Antibody Fv substitutions against a Nif11-like RiPP precursor

The target is a Nif11-like leader peptide family RiPP precursor from Cyanobium.

Target sequence: MNLDKSWVRLPSSPSGNRPSEFFIAFIKLIEKDEELQSKIKVAEDHEQIIDIAESAGFTFSCLELRTYSSDLSAHYFPWATKGNEFRRNFFKRKE

Starting Fv, numbered sequentially along each chain: VH: EVQLVESGGGLVQPGGSLRLSCAASGLTISDYLTRWVRQAPGKGLEWVSLITSRGRTNYADSVKGRFIISRHNSKNILYLQMNSLRAEDTAVYFCARGLSELGTEVWGQGTAVTVSA VL: DIQLTQSPSFLSASVGDRVTITCRASQGISYLLAWYQQKPGRAPKLLIYAASFRASGVPSRFSGSGSGTVFTLTISSLQPEDFATYYCQQTRNFVWTFGQGTKLEIK

A model of the two together, with the target as the first chain:
């Protein structure tokens, strides 16, 4: 898969885990769509990412996004240059 | 197994009201965008309304102001309150959970609404 | 409102044929176009989302392409189970408009 714009690298694991085709499609949509990128860049938590996805016709629980967030380094991800505490709080449930 | 089951359809007079229900099992509807789509006899599909996982709603122009989408999270039921019904609202009404991380959508079987004097 | 216009509205074809259905949007919708298949008395089934991605379990003979205002669904080799009505749908900004449909019948 060609994910080089969005990824530092795919996760490296003895089990060989990979993102689902749906998640890959979602990341590729973001790569192609500057309006979505701008919205994602200013998102304050994962709930706002869910809203952005739903505005494009996608619905999901963000499990894969949280799982692979440390490997998603494109400049438009809000956590891309932040530490683990920021990323943890970004994905923390609010209710 | 994941299911959506619509109910509450029936015969109603013009100007009347009806509430459709969509009971979900095997999924939590408040985690997903869900919607109503209708199909008049012999006609194409028409989107009616949606509610997002965070509760934002929108409506087709043809039903705006007359229909209200809502849900009851603990009962896991999606609703469509239909007011001021017109003959052109006659259709089978489907509920659906939108495309998710599983790469699929879930649709109910539909419930029939007939608006006739 | 965004209007979606499909062409043709009706298509007669044989098993094994390659068919193409076109959907035109009245405004640009980026890649936010889905394709559905519906058989009589059944709920619609999602085939293609985001213009070109196959939904889970959809055979590879179904493919989609396009962006902006013009989109196509192609079935590379028709099978008996593919005779159905096909709809395009746009999902931009919480407005979920369907095209009028294309009925695909056996010749």
């Amino acid at each position: 898969m060609n994910l080089d714009k969005s990824w530092v690298r795919l996760p490296s694991s003895p089990s060989g885990n990979r993102p689902s085709e749906f998640f890959i499609a979602f990341i590729k949509l973001i790569e192609k769509d500057e309006e979505l990128q701008s919205k994602i860049k200013v998102a304050e938590d994962h709930e706002q990412i869910i809203d952005i996805a739903e505005s494009a016709g996608f619905t999901f629980s963000c499990l894969e996004l949280r799982t692979y967030s440390s490997d998603l380094s494109a400049h438009y991800f809000p956590w891309a240059t932040k530490g683990n505490e920021f990323r943890r709080n970004f994905f923390k449930r609010k209710e | 197994e994941v299911q959506l089951v619509e109910s509450g359809g029936g015969l109603v007079q013009p100007g009347g009201s009806l509430r459709l229900s969509c009971a979900a099992s095997g999924l939590t509807i408040s985690d997903y965008l869900t919607r109503w789509v209708r199909q008049a006899p012999g006609k194409g599909l028409e989107w009616v309304s949606l509610i997002t996982s965070r509760g934002r709603t929108n409506y087709a122009d043809s039903v705006k102001g007359r229909f209200i989408i809502s849900r009851h999270n603990s009962k896991n039921i999606l609703y469509l309150q239909m007011n001021s019904l017109r003959a052109e609202d006659t259709a089978v009404y489907f509920c659906a959970r939108g495309l998710s991380e599983l790469g699929t959508e879930v649709w109910g079987q539909g419930t029939a609404v007939t608006v006739s004097a | 409102d965004i209007q979606l216009t499909q062409s043709p509205s009706f298509l007669s074809a044989s098993v094994g044929d390659r068919v193409t259905i076109t959907c035109r949007a009245s405004q640009g919708i980026s890649y936010l176009l889905a394709w559905y298949q519906q058989k009589p008395g059944r709920a619609p089934k999602l085939l293609i989302y985001a213009a070109s991605f196959r939904a889970s379990g959809v055979p590879s003979r179904f493919s989609g392409s396009g962006s902006g205002t013009v989109f196509t669904l192609t079935i590379s080799s028709l099978q008996p189970e593919d005779f159905a009505t096909y709809y395009c749908q746009q999902t931009r900004n919480f407005v979920w408009t369907f095209g009028q449909g294309t009925k695909l019948e056996i010749k």

Nothing here is measured experimentally; all structures and binding effects are computational predictions.

The first design makes heavy-chain E101I in CDR-H3, where the glutamate lies against target F22 and F60. The substitution is predicted to make the Fv bind far worse. No reliable pose emerges, so the cause is unclear, but aromatic neighbours alone seem a poor argument for a hydrophobic side chain.

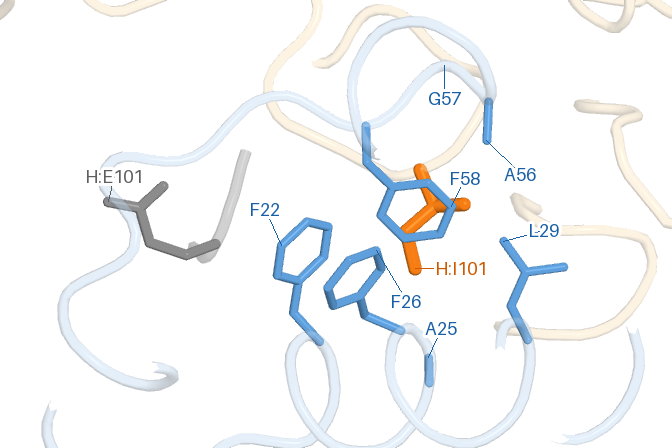
Heavy-chain E101I is overlaid on the earlier pose, with the old side chain gray, the new one orange and target residues, including F22 and F58, blue. Only one of the repeated predictions is pictured each time, with dashes for its possible hydrogen bonds; the text counts only contacts that most of the models share.

Heavy-chain G103Y replaces a CDR-H3 glycine that grazes target F22. The modelled complex is likely looser than with the running best. The tyrosine meets target E21 and F22 and hydrogen-bonds to their backbone, but other contacts disappear, including light-chain Y49 with target A25 and light-chain F53 with target K28. Its bulk may displace the light chain from this helix.

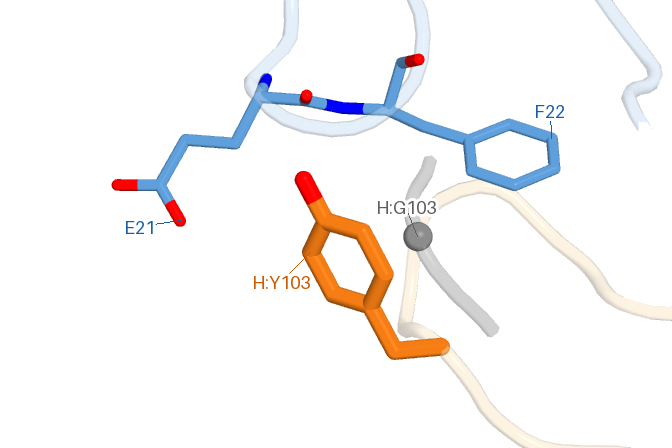
Heavy-chain G103Y is shown beside target E21 and F22.

Heavy-chain E101F puts an aromatic ring in place of the glutamate touching target F22 and F60. Predicted affinity is severely compromised. The Fv cannot be placed with confidence, leaving no evidence of useful ring stacking.

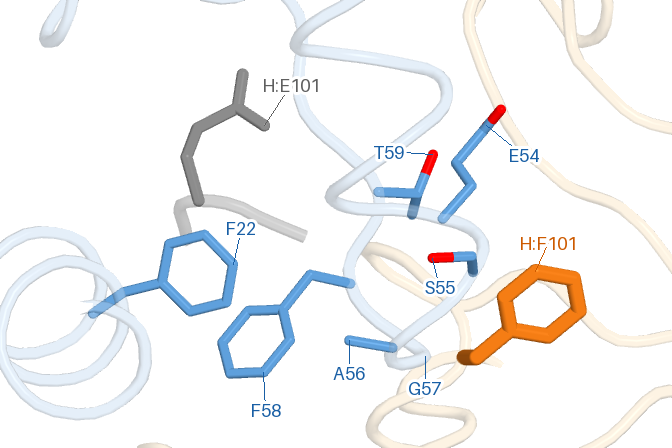
Heavy-chain E101F is overlaid on the earlier pose near target F22, F58 and T59.

Heavy-chain E101Y offers the same two phenylalanines a ring with a polar hydroxyl. Carrying it, the Fv is predicted to be a much weaker binder than the running best. The pose is again uncertain. Isoleucine, phenylalanine and tyrosine all fare badly, suggesting that glutamate's charge or flexibility matters.

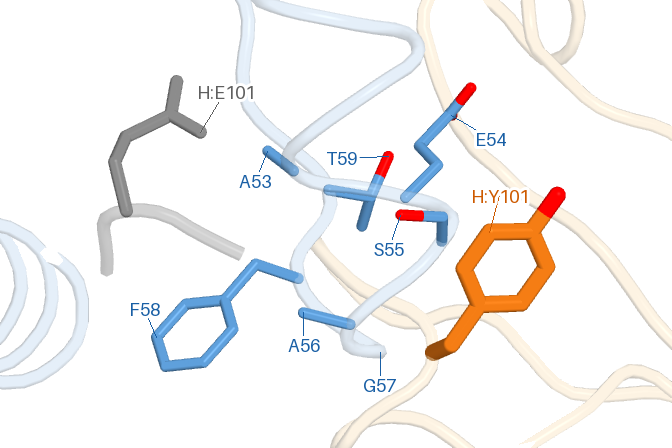
Heavy-chain E101Y is overlaid on the earlier pose near target A53 through T59.

Heavy-chain G98D adds a carboxylate at a CDR-H3 glycine that only brushes target T59. If it is introduced, binding is expected to weaken sharply. No dependable pose results; the loop may need glycine's small size or backbone freedom.

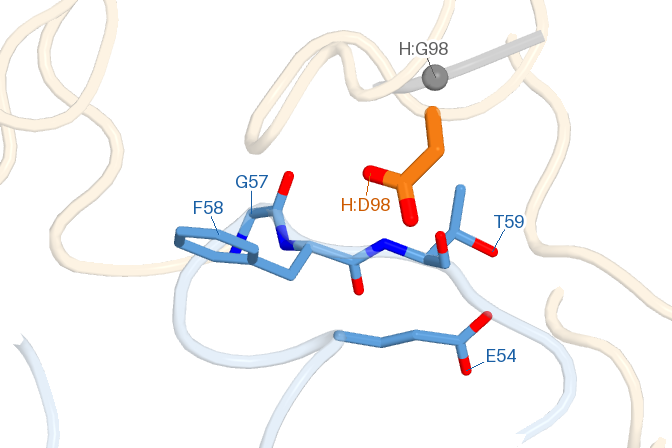
Heavy-chain G98D is overlaid on the earlier pose near target E54 and T59.

Heavy-chain G103V comes with light-chain F53S, changing the glycine near target F22 and a CDR-L2 ring resting on target A25 and K28. The pair makes the Fv bind worse in the prediction. Valine reaches target E21 and F22, while serine holds no lasting contact. Crowding by the valine or loss of the ring could be responsible.

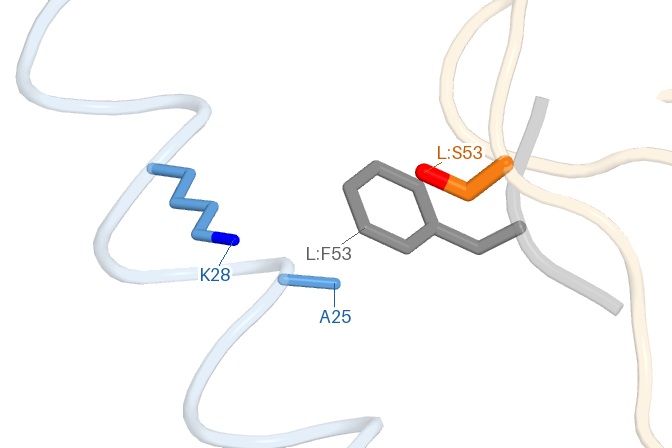
Light-chain F53S is shown with target A25 and K28.

Heavy-chain S100D changes a CDR-H3 serine in marginal contact with target F22 and T59. The computed complex is likely looser than with the running best. Aspartate only skims F22, while heavy-chain E101 leaves that ring and sits near target E64. Repulsion between acidic side chains is a plausible cause.

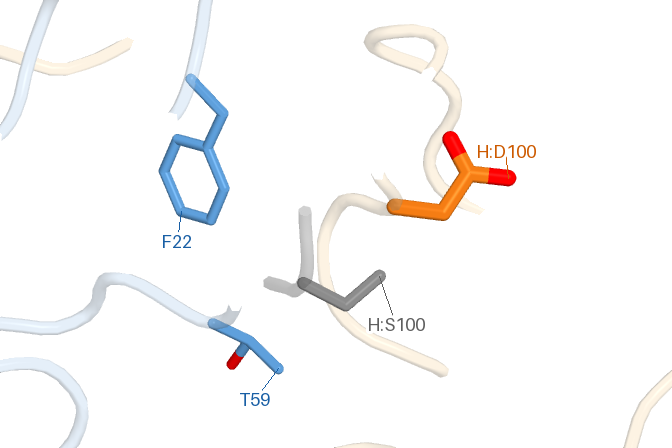
Heavy-chain S100D is shown with target F22 and T59.

Heavy-chain T52N alters a CDR-H2 threonine that just reaches target E54. The substitution gives a lower predicted affinity. The pose is too uncertain for contacts to explain why.

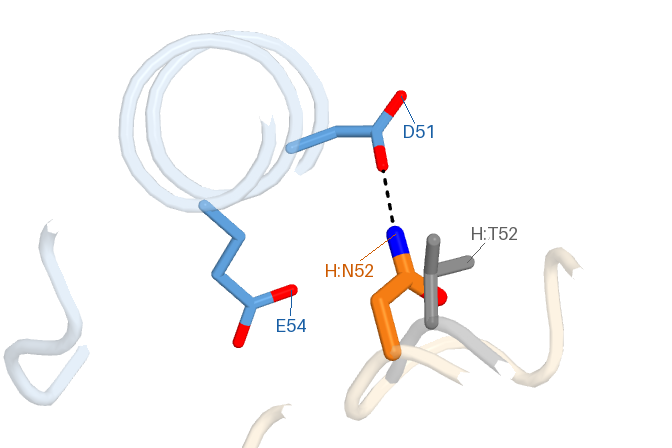
Heavy-chain T52N is shown with target D51 and E54.

Heavy-chain T52S and L99D change that threonine beside target E54 and a CDR-H3 leucine that rests on target F22 and shares a backbone hydrogen bond with target T59. Carrying both, the Fv is predicted to be a stronger binder, and it becomes the running best. Serine lightly touches target D51 and E54, and aspartate grazes F22 and T59. Heavy-chain Y32 gains packing against target F60 and S61, which may explain the improvement, though neither substitution can be credited alone. Heavy-chain E101 loses target F22 here too, so that contact appears dispensable.

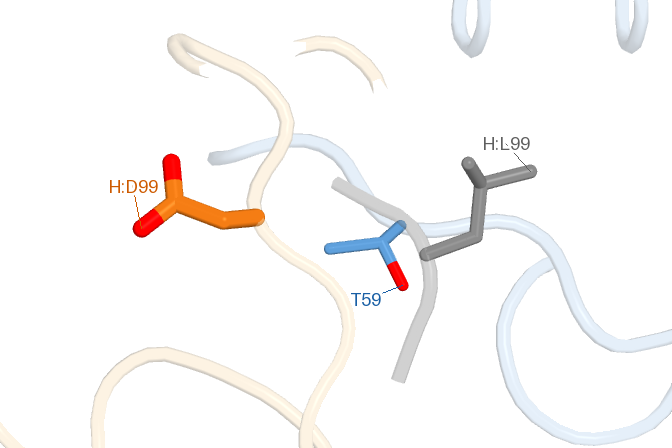
Heavy-chain L99D is shown near target T59, with the previous binder overlaid on the new pose.

Heavy-chain L33R replaces a CDR-H1 leucine that meets target E54 through packing and a backbone hydrogen bond. With it introduced, binding is expected to weaken greatly. No trustworthy pose emerges. Although arginine complements the nearby acids, it may be too large for the site.

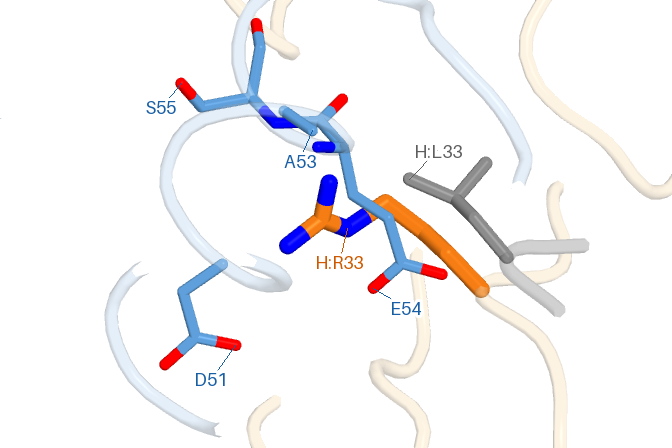
Heavy-chain L33R is overlaid on the earlier pose near target D51 and E54.

Heavy-chain L33H exchanges the same leucine against target E54 for a polar ring. This is predicted to make the Fv bind far worse. The pose is again unresolved, and together the two replacements suggest a need for leucine's shape and nonpolar surface.

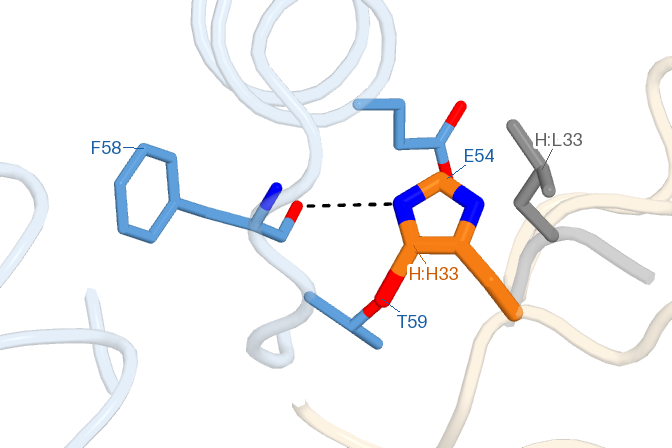
Heavy-chain L33H is shown with target E54, F58 and T59.

Heavy-chain S52T restores threonine beside target D51 and E54, while light-chain Y31K replaces a CDR-L1 ring lying on target L29 and K32. The modelled complex is likely looser than with the running best. Threonine hydrogen-bonds to D51, but lysine scarcely reaches L29. Lost aromatic packing may outweigh the new bond, although the two effects are not separated.

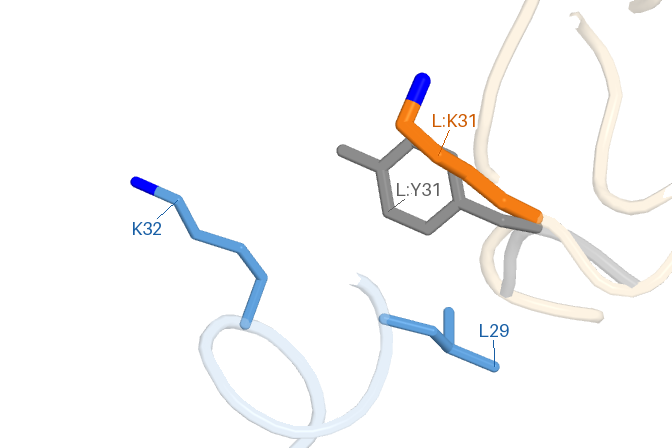
Light-chain Y31K is shown with target L29 and K32.

Heavy-chain S53Q is paired with light-chain L32I. The serine makes backbone and side-chain hydrogen bonds with target E54, and the leucine contacts target A56 and F58. Together the substitutions reduce predicted affinity. Glutamine keeps only the backbone bond, isoleucine trades F58 for target L29, and target G57 passes from light-chain W96 to light-chain T91. Either the missing hydrogen bond or the rearranged packing could account for the loss.

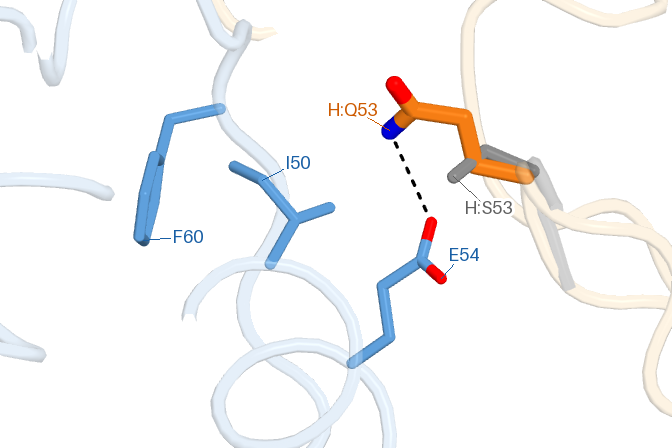
Heavy-chain S53Q is shown with target I50, E54 and F60.

Heavy-chain S100Y and light-chain T91H enlarge a serine now resting against target T59 and a CDR-L3 threonine hydrogen-bonded to the backbone of target A56. Carrying both, the Fv is expected to be a far weaker binder than the running best. Its placement is unreliable; either ring might crowd a closely fitting site.

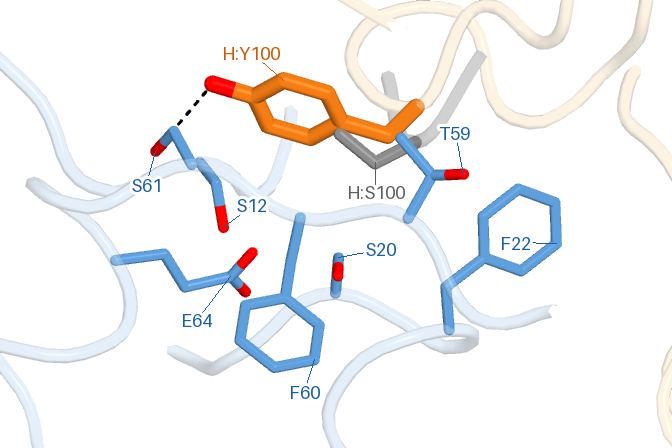
Heavy-chain S100Y is shown among target residues including F22, T59 and F60.

Light-chain Y49F removes the hydroxyl from a framework tyrosine that contacts target F22 and A25 and hydrogen-bonds to the backbone of target E21. With it introduced, binding is predicted to improve, and this design becomes the running best. Phenylalanine sits against all three residues without the hydrogen bond. The ring seems to be what counts, and the hydroxyl may not repay the cost of shedding water.

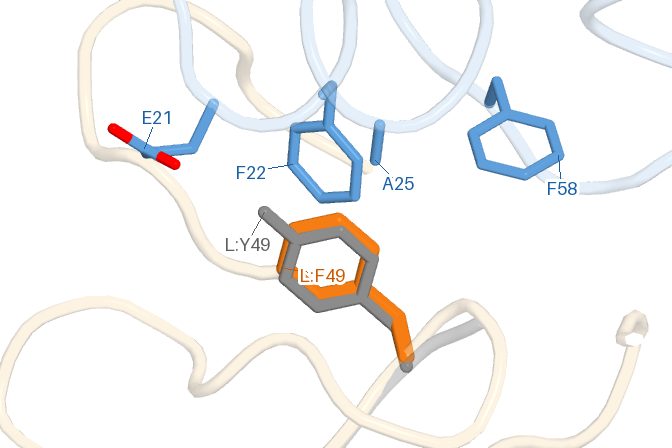
Light-chain Y49F is shown with target E21, F22, A25 and F58.

Light-chain V95P changes a CDR-L3 valine with no persistent target contact. It makes the Fv bind better in the prediction and is kept. Proline also stays off the target, but light-chain R92 gains a salt bridge to target D33, and light-chain W96 gains packing on target S55. The salt bridge from heavy-chain R54 to target E47 and the backbone bond from light-chain F94 to target S55 are lost. Proline probably acts indirectly by constraining the loop.

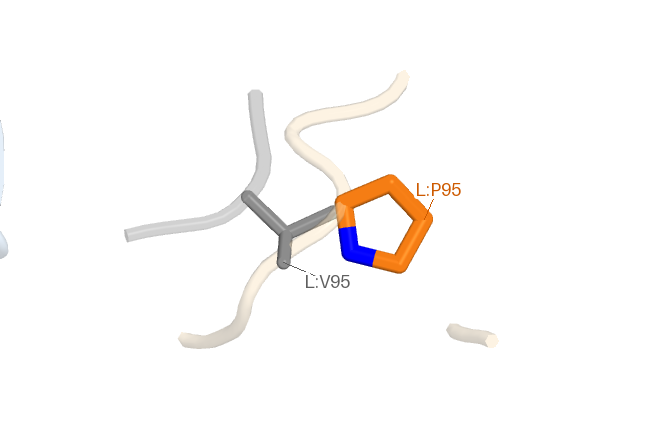
Light-chain V95P is shown with no target residue close enough to draw.

The best design overall carries heavy-chain T52S and L99D with light-chain Y49F and V95P. It is predicted to bind far better than the starting Fv, and its interface is modelled with confidence.

Final sequence: VH: EVQLVESGGGLVQPGGSLRLSCAASGLTISDYLTRWVRQAPGKGLEWVSLISSRGRTNYADSVKGRFIISRHNSKNILYLQMNSLRAEDTAVYFCARGDSELGTEVWGQGTAVTVSA VL: DIQLTQSPSFLSASVGDRVTITCRASQGISYLLAWYQQKPGRAPKLLIFAASFRASGVPSRFSGSGSGTVFTLTISSLQPEDFATYYCQQTRNFPWTFGQGTKLEIK

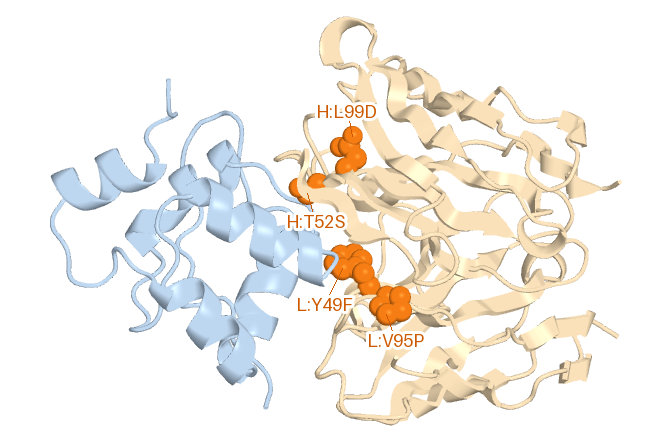
The final complex shows the target in pale blue and the binder in pale orange, with substituted side chains as orange spheres.

The predictions favor aromatic and nonpolar light-chain side chains over the target helix from E21 to K32: F49 on target E21, F22 and A25, F53 on target I24 and A25, and Y31 on target L29 and K32. Target S55 through F58 is held by light-chain L32, A50, T91, F94 and W96. Proline is preferred at light-chain 95, with light-chain R92 pairing with target D33 and E35.

On the heavy chain, they favor Y32 across target T59 to S61, leucine at 33 and a small hydrogen-bonding serine at 53 against target E54, and S52 together with D99. Heavy-chain R56 supplies a salt bridge to target D51. The predictions argue against enlarging heavy-chain G98 or G103, making heavy-chain E101 hydrophobic or aromatic, adding an acid at heavy-chain 100, or putting arginine or histidine at heavy-chain 33. Here they reward side chains of similar or smaller size over added bulk.